# A nanobody against uracil-DNA glycosylase

The target was uracil-DNA glycosylase from Actinomycetota.

Target sequence: MNHPIFAGVHPSWNEVLEPLNESIIGIYESISHSDFIPKTDRILAPLHYPLDEIKVVIVGQDPYPNPEYADGFAFSVREEVAPFPASLINIFKELESDLGIALPSSGNLERWSAQGVMLINRTLTTTPGESHAHQRSGWLEITASIIGEVASRGVVGILWGGNAHQLADLFDESSVIKSAHPSPLSAYRGFFGSRPFSRANEVLINRGVTPILW

Starting nanobody, numbered sequentially along the chain: QVQLQESGGGLVQAGGSLRLSCAASGQTSSIIAMGWFRQAPGKEREFVALIDLDNGITYYADSVQGRFTISRDNAETTVYLQMNSLKPEDTAVYYCAAQLPGVSPGRRARTYWGQGTQVTVSS

In silico complex, binder last:
């Protein structure tokens, strides 16, 4: 696959992407006539890591609308970003309360991706300044196929909020961790105290797999 | 590069104890976690225990929880596995592992492995 959108994609995804190839290129061509985020070679950033090494999937909605934030991974921001977006602040508060570790100094979550945490949005692009601008572009079908392949391998699914909960049936029941979304609008209604990080590690350890160093 | 040297394996009767050691050498300042895996004949290598060297949090496989304790020497990059109440099912080659972070964006964390030490628990 020679199209720029596939730059950096790990070869382990080739079989998954082959039937999706024309659809992905078609979506890209339809959205690229206007400004979009993230950059072309970051749209498929979650697939830059090996499929076979994925242990956990965290599902987001779409990229942050601020072009200075979006780095191609759900919830993650570029290294230099401060202050953090509100949802990410709440994720880090739960990380501290769940595991007793210090609040991270960076909002870049690639350290999780390097350990097999797939941070993937349902919609992979948006218009700068506009949340959900590409919600009907065709990404939902693409990401459902990708997440479905990952889920079929028994990977742990962390599903925050009602939109992500729609994917729960793709995962084994013992592998699904559902809670409210970390947004300030919903975090006090069941995100805080949900302990997703320790619960994911409990599942991994029960399977004889190395836990994530969150 | 990182080199890992295990020691302390051997033959022990069921109910007995052993203490494994793993010393890391080379470029050890970048190691973020160390731990133990084991492989019994005909089985896949499985997780046993891990310690996060930054915050000291420990993790254990369910099969060893309460019987094994991982610890470290703060003065050196050395980890220990105290194995108590050993069972014949614990018989395996035990491998030390050290995890290093990705050093640049998009790079995977890497795991270095020791040569392994045999633990045999007789009934």
């Amino acid at each position: 696959m020679n199209h720029p959108i596939f730059a950096g994609v790990h070869p382990s995804w080739n079989e998954v992407l082959e039937p999706l190839n024309e659809s992905i290129i078609g979506i890209y061509e339809s959205i690229s006539h206007s400004d979009f985020i993230p950059k072309t070679d970051r749209i498929l950033a979650p697939l830059h890591y090996p499929l076979d090494e994925i242990k956990v999937v965290i599902v987001g909605q779409d990229p942050y609308p601020n072009p200075e934030y979006a780095d191609g991974f759900a919830f993650s921001v570029r290294e230099e970003v401060a202050p953090f977006p509100a949802s990410l602040i709440n994720i880090f508060k739960e990380l501290e309360s769940d595991l007793g570790i210090a609040l991270p100094s960076s909002g870049n979550l690639e350290r999780w991706s390097a350990q097999g945490v797939m941070l993937i949005n349902r919609t992979l692009t948006t218009t700068p300044g506009e949340s959900h601008a590409h919600q009907r572009s065709g990404w939902l079908e693409i990401t459902a196929s990708i997440i479905g392949e990952v889920a079929s391998r028994g990977v742990v699914g962390i599903l925050w909020g009602g939109n992500a909960h729609q994917l729960a049936d793709l995962f084994d029941e013992s592998s699904v961790i559902k809670s409210a979304h970390p947004s300030p609008l919903s975090a006090y209604r069941g995100f805080f105290g949900s302990r997703p990080f320790s619960r994911a590690n409990e599942v991994l350890i029960n399977r004889g797999v190395t836990p994530i160093l969150w | 590069q990182v080199q890992l040297q295990e020691s302390g394996g051997g033959l022990v009767q069921a109910g007995g104890s052993l203490r494994l050691s793993c010393a890391a050498s080379g470029q050890t300042s970048s190691i973020i976690a160390m731990g133990w895996f084991r492989q019994a004949p005909g089985k896949e290598r499985e997780f046993v225990a891990l310690i996060d060297l930054d915050n000291g949090i420990t993790y254990y496989a369910d099969s060893v929880q309460g019987r094994f304790t991982i610890s470290r020497d703060n003065a050196e990059t050395t980890v220990y596995l105290q194995m108590n109440s050993l069972k014949p099912e614990d018989t395996a080659v035990y491998y030390c592992a050290a995890q290093l972070p990705g050093v640049s964006p998009g790079r995977r964390a890497r795991t270095y492995w020791g040569q392994g030490t045999q633990v045999t628990v007789s009934s």

All structures and outcomes described here were predicted by computer models, and none was checked by experiment.

## CDR2 and CDR3 at the target surface

The first variant, I57Y+Y59L, was strongly disfavored by the calculation. In the starting design, CDR2 residue I57 lay against target I101, and Y59 covered target I205 and P211. After the two mutations, the nanobody could no longer be placed reliably on the target. This hydrophobic patch may need the aromatic ring at 59 or lack room for one at 57, but the effects were not separated. The starting design remained the template, the best design so far and the basis for the next variant.

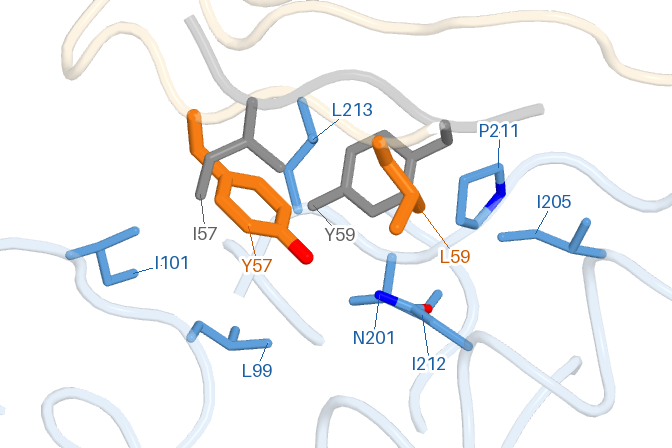
I57Y+Y59L is shown near target I101, I205 and P211, with old side chains in gray, new ones in orange and target residues in blue. The close-ups each come from a single predicted structure, whose polar contacts are dashed; some don't hold up in repeat predictions, and the text doesn't count them.

P101L, in CDR3, was predicted to be helpful. The proline had made no consistent contact, whereas the leucine rested against target R111, and nanobody A109 gained packing against target Q115. An arginine has a nonpolar stem that a leucine can cover, and removing the proline may also have let the loop settle differently. This variant became the template.

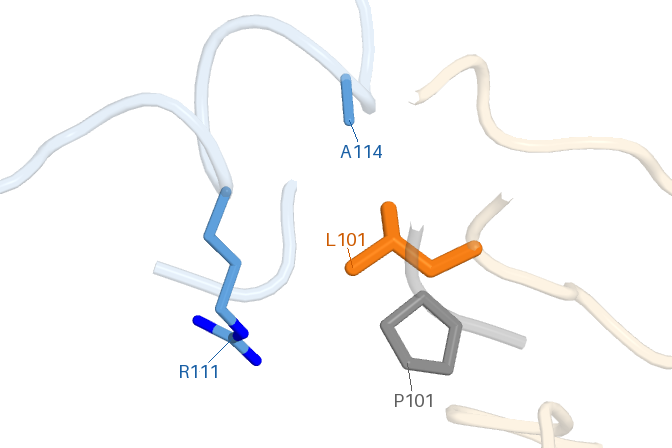
P101L is shown with target R111 and A114.

The calculation disfavored A109H. The alanine had formed a backbone-to-backbone hydrogen bond with target A114 and touched target Q115. Histidine kept both interactions, packed against A114 and added a hydrogen bond to its backbone. These contacts did not explain the setback, though fitting a bulky, polar ring here may have carried a cost.

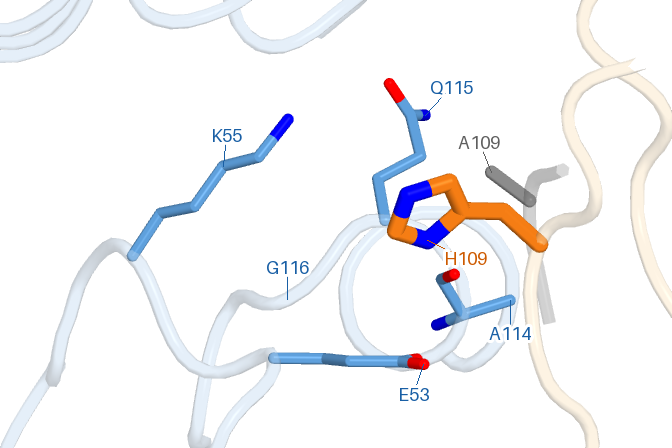
A109H is shown with target E53, A114 and Q115.

I57V was predicted to be harmless, with no gain, so the template kept isoleucine. Valine is one carbon shorter, and it only grazed target I101, against which the isoleucine had packed. Close packing at this spot in CDR2 therefore seemed to contribute little.

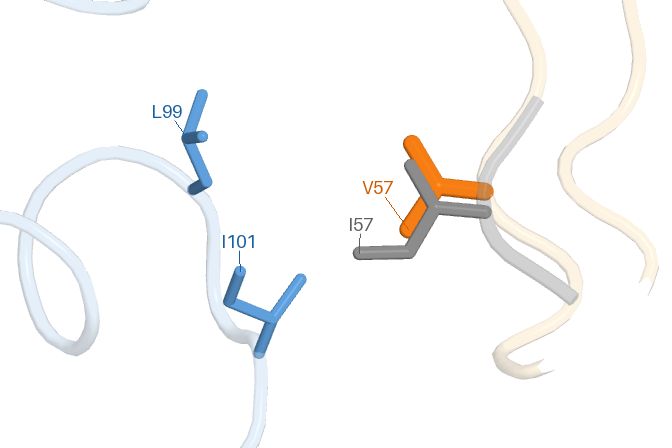
I57V is shown beside target L99 and I101.

The pair R107H+A109G was predicted to be harmful. R107 had lightly brushed target Y49 and A114, and histidine retained only the brush with Y49. Glycine at 109 lost both the backbone hydrogen bond to target A114 and the packing on Q115. Glycine can form the same backbone bonds as alanine, so its greater flexibility may have loosened the loop, although R107H could have shared the blame.

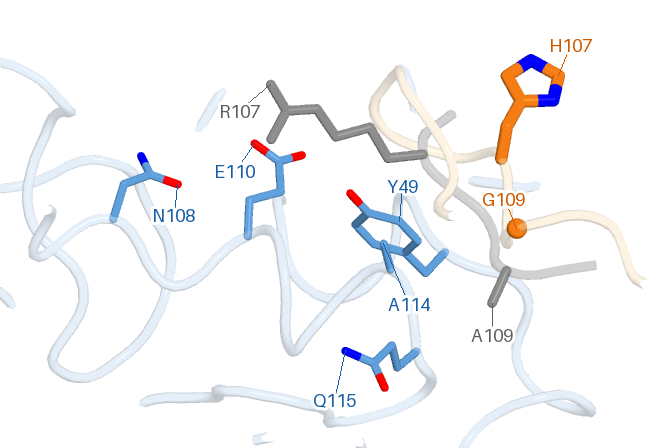
R107H+A109G is shown with target Y49, E110, A114 and Q115.

R108Y was neither favored nor disfavored, and it was not carried forward. The arginine had lain across target Y49 and P50 and formed a salt bridge with target E53. Tyrosine kept that packing and extended it to target A114, but the salt bridge was gone, and nanobody A109 lost its contact with target Q115. The broader surface of the ring may have roughly repaid those losses.

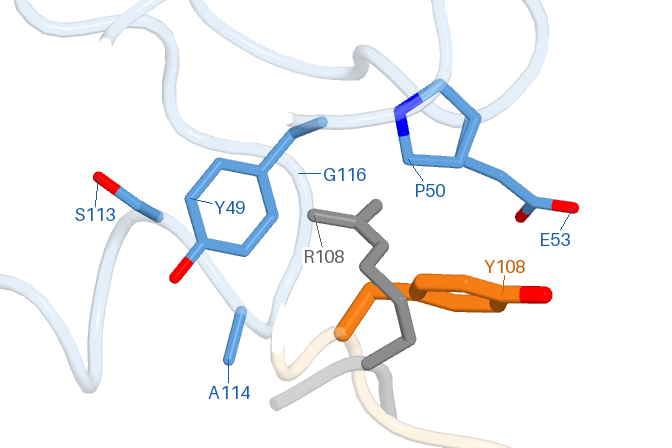
R108Y is shown among target Y49, P50, E53 and A114.

## The aspartates of CDR2

D54G made no appreciable difference in the calculation. Neither aspartate nor glycine held a lasting contact with the target, which probably explained why removing a charged side chain mattered so little. The template kept D54.

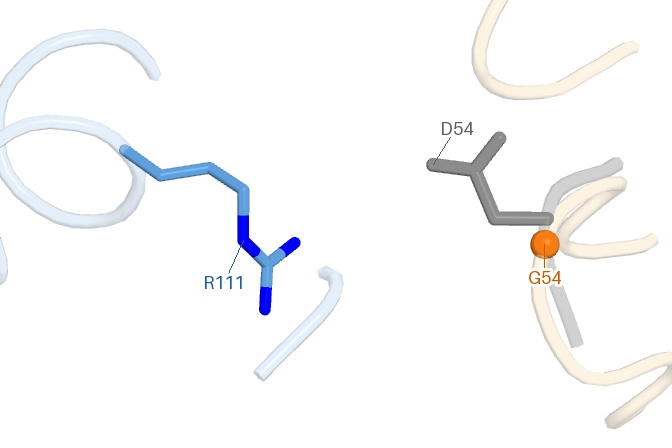
D54G is shown with target R111.

D52S was predicted to be harmless but brought no advantage, and D52 stayed. Both aspartate and serine sat against target L213. A leucine offers nothing to pair with a charge, so on this template a small neutral side chain apparently served equally well.

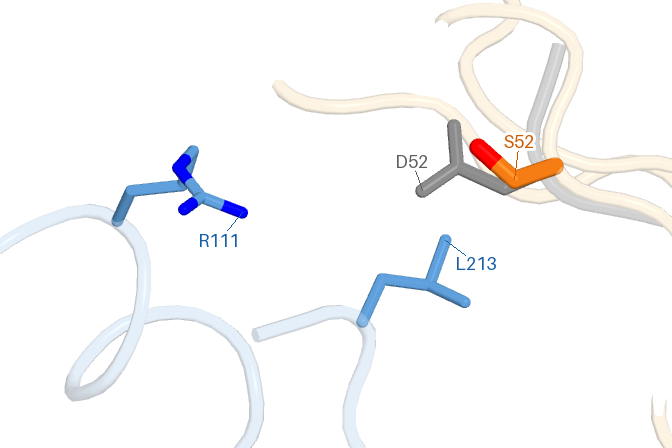
D52S is shown with target R111 and L213.

## CDR3 and the surface around target A114

Q99L+A109V was strongly favored by the calculation and became the template. Nanobody Q99 had only skimmed target Q115 and T210, and its replacement was just as loosely engaged, with target T210 and L213. Valine at 109 preserved the backbone hydrogen bond to target A114 and the packing on Q115, while adding packing against A114 itself.

Valine is compact and branches close to the backbone, so it may have filled space while steadying the hydrogen-bonded segment. The leucine, in turn, may have suited its largely nonpolar surroundings better than glutamine. Neither mutation was made alone, so the credit belonged to the pair.

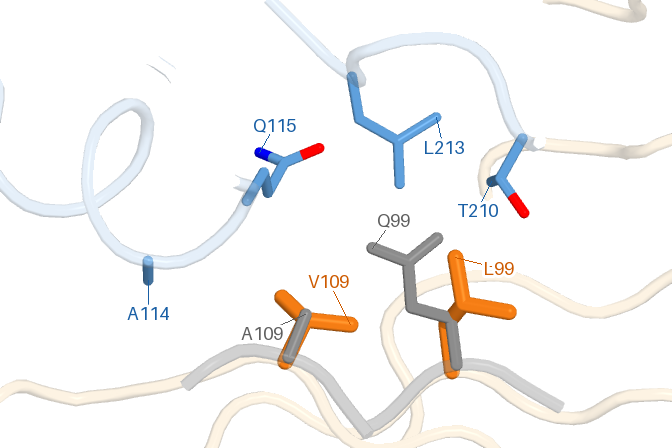
Q99L+A109V is shown with target A114, Q115, T210 and L213.

V109H was predicted to be very harmful. The backbone hydrogen bond and the packing on target A114 and Q115 all disappeared, leaving the histidine without a stable partner. Histidine had now been disfavored on two templates, once with its contacts intact and once without them. Together, these results suggested that the site preferred a compact, nonpolar side chain.

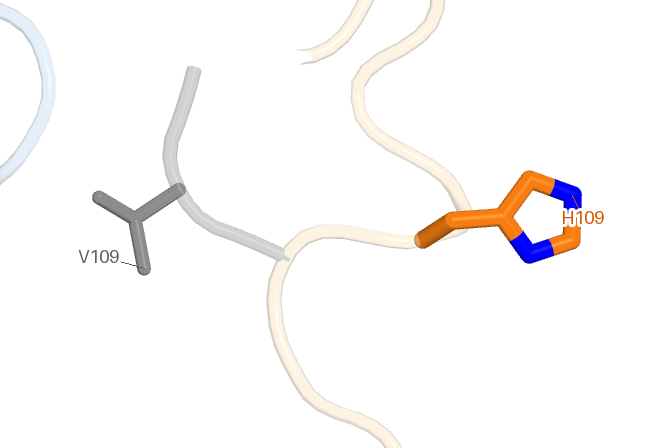
V109H is shown with the old binder laid onto the new pose and no target residue close enough to draw.

The calculation was indifferent to G106R. Glycine had made no persistent contact, while arginine reached target H48 and Y49 and packed against them. The added contact may have been offset by the cost of ordering a long, flexible side chain. G106 remained in the template.

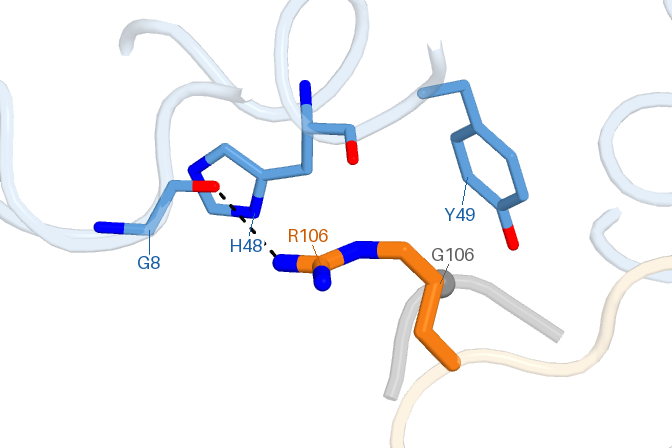
G106R is shown near target G8, H48 and Y49.

L50S+R108P was heavily disfavored. In the template, L50 of CDR2 rested on target P211, while R108 packed against target Y49 and P50 and paired with E53. The variant yielded no dependable model of the complex. Serine offers little hydrophobic surface, and proline removes the positive charge while restricting the backbone, so either mutation or both could have been responsible.

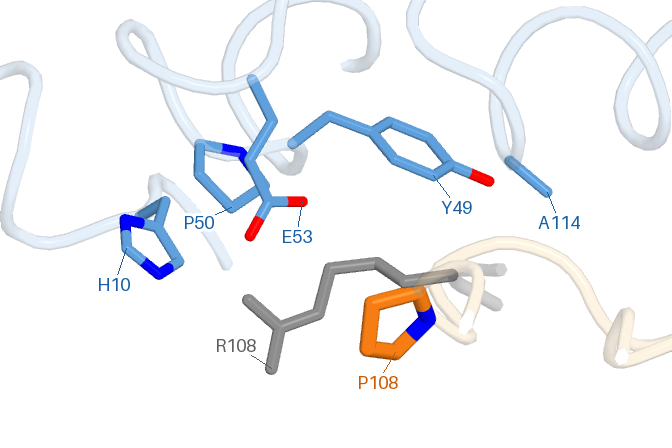
R108P is shown near target Y49, P50 and E53, with the variant laid onto the earlier design's pose.

## Along the CDR3 loop

V103P was predicted to be helpful and was carried into the template. Neither valine nor proline at this position kept in touch with the target. The gains appeared further along the loop, where nanobody G106 and R107 formed backbone hydrogen bonds to target E110, and R107 also packed against it. Proline limits the shapes a backbone can adopt, so it may have held CDR3 in a form that presented these residues to the glutamate.

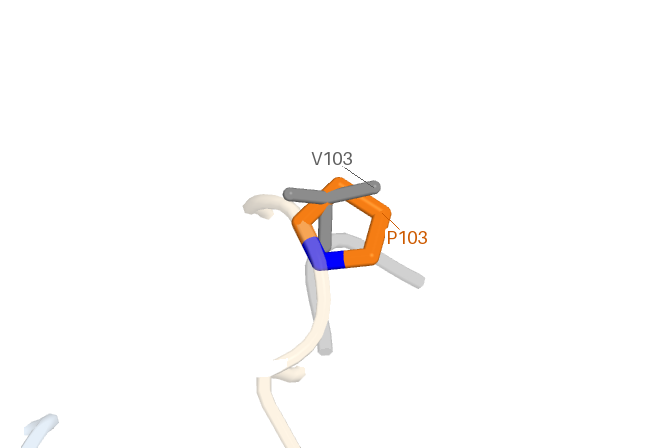
V103P is shown with no target residue near enough to draw.

For G106E+R107S, the prediction was neutral, and the template stayed as it was. Both backbone hydrogen bonds to target E110 were lost, along with the packing of R107. In exchange, E106 hydrogen-bonded to target H48 and packed against H48 and Y49, while S107 made only glancing contact with target Y49 and A114. The loop seemed to have traded one attachment for another of similar value.

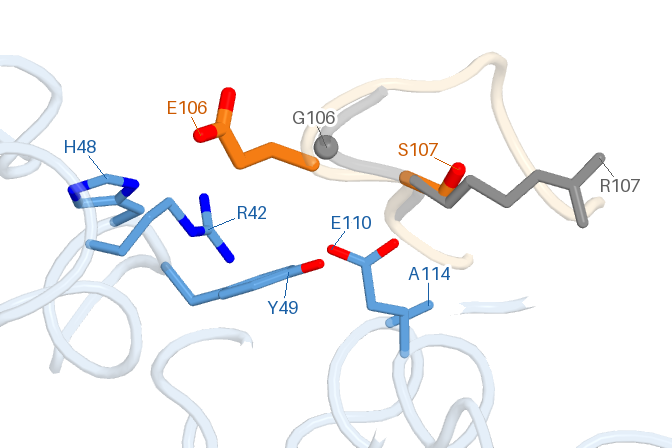
G106E+R107S is shown with target H48, Y49, E110 and A114.

The calculation strongly disfavored L99N+R110G. Nanobody L99 had lightly touched target T210 and L213, and nanobody R110 had just reached target E53. Neither replacement held a contact. Elsewhere, framework residues F37 and F47 lost their packing on target T210 and V209, respectively, and Y59 of CDR2 came away from target L213. A new backbone hydrogen bond from R107 to target Y49 did not rescue the variant. One or both mutated residues may have supported the way the nanobody sat on the target, despite making little direct contact.

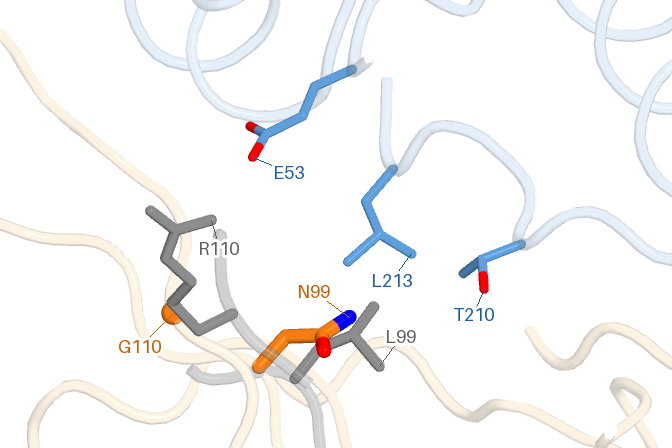
L99N+R110G is shown with target E53, T210 and L213.

R107Y was predicted to do considerable harm. Tyrosine still packed against target E110, but the backbone hydrogen bond at this position switched from E110 to target Y49. Nanobody G106 also lost its bond to E110, and D52 lost a salt bridge that it made with target R111 in this template. The rigid ring may have displaced the loop and disturbed contacts as far away as CDR2.

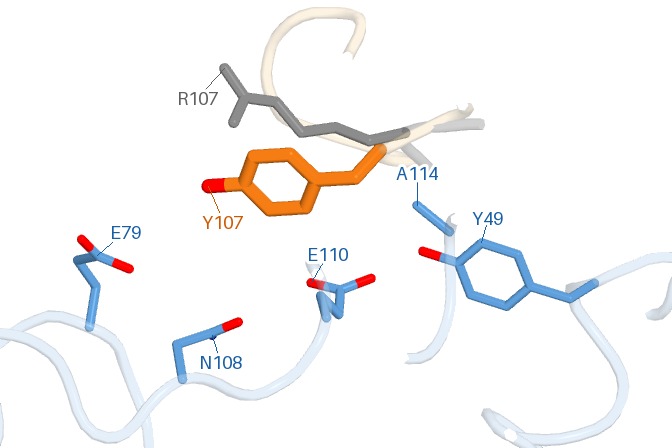
R107Y is shown among target Y49, N108, E110 and A114.

L100V came out as harmless in the calculation, without improving on the template. Neither side chain engaged the target steadily, and exchanging one aliphatic residue for a smaller one presumably left the loop much as it was.

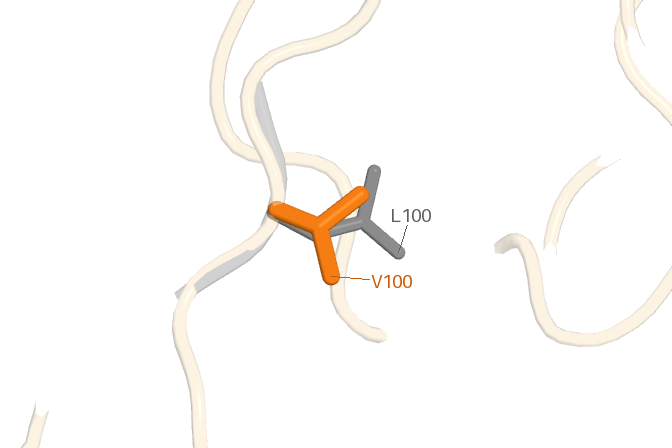
L100V is shown without target residues, as none lay close enough to draw.

R108F was disfavored by the calculation. Phenylalanine packed against target Y49, P50, E53 and A114, but could not reproduce the arginine's salt bridge with E53. The backbone hydrogen bonds from G106 and R107 to target E110 also vanished, as did the salt bridge from D52 to target R111. Tyrosine had been tolerated at 108 on an earlier template that lacked those E110 and R111 interactions. An aromatic ring may thus have become costly once there was more to disrupt, although the missing hydroxyl could also have mattered.

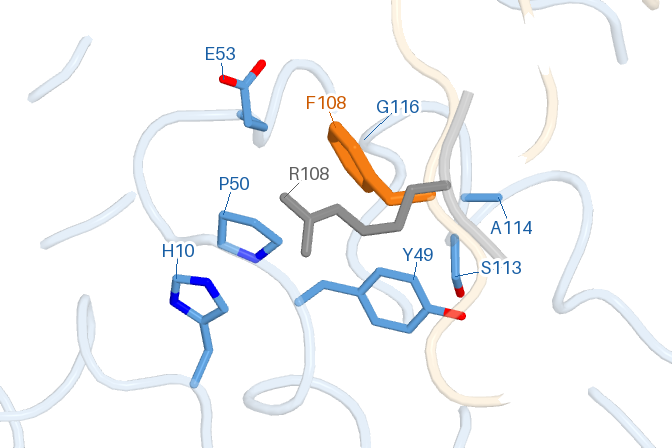
R108F is shown among target Y49, P50, E53 and A114.

## The whole interface

The best design carried Q99L+P101L+V103P+A109V. It was strongly favored over the starting nanobody, and its interface was predicted with confidence.

Final sequence: QVQLQESGGGLVQAGGSLRLSCAASGQTSSIIAMGWFRQAPGKEREFVALIDLDNGITYYADSVQGRFTISRDNAETTVYLQMNSLKPEDTAVYYCAALLLGPSPGRRVRTYWGQGTQVTVSS

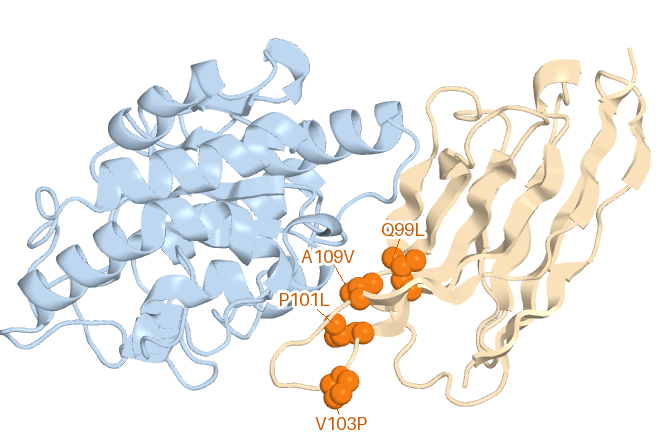
The final complex is shown with the target in pale blue, the nanobody in pale orange and the side chains that differ from the start as orange spheres.

The predictions favored a binder that engaged two areas of the target. One was the largely hydrophobic surface running from target I205 to L213, covered by the nanobody's aromatic F37, F47 and Y59 and its aliphatic I32 and L50. F47 also formed a backbone hydrogen bond with target G208. The double mutations that removed L50 or Y59 were strongly disfavored, which argued for keeping both. Smaller residues were tolerated at nanobody positions 52, 54 and 57, although D52 was varied before its salt bridge with target R111 appeared.

The other area was held by CDR3. Here the predictions favored a compact, nonpolar residue at 109, with its backbone bonded to target A114, and the best design paired valine there with leucine at nanobody position 99. Arginine at 108 supplied both packing on target Y49 and P50 and a charge to meet E53. Within the loop, leucine at 101 and proline at 103 were each favored, the proline apparently by positioning G106 and R107 against target E110.

The predictions argued against histidine at 109 and, in the final loop, tyrosine at 107 or phenylalanine at 108. Glycine at nanobody 109 or 110, proline at 108 and asparagine at 99 were suspect too, though each appeared only in a double mutation. Extra contacts alone were often not enough, and the favored changes were those that added packing or hydrogen bonds while leaving the existing anchors in place.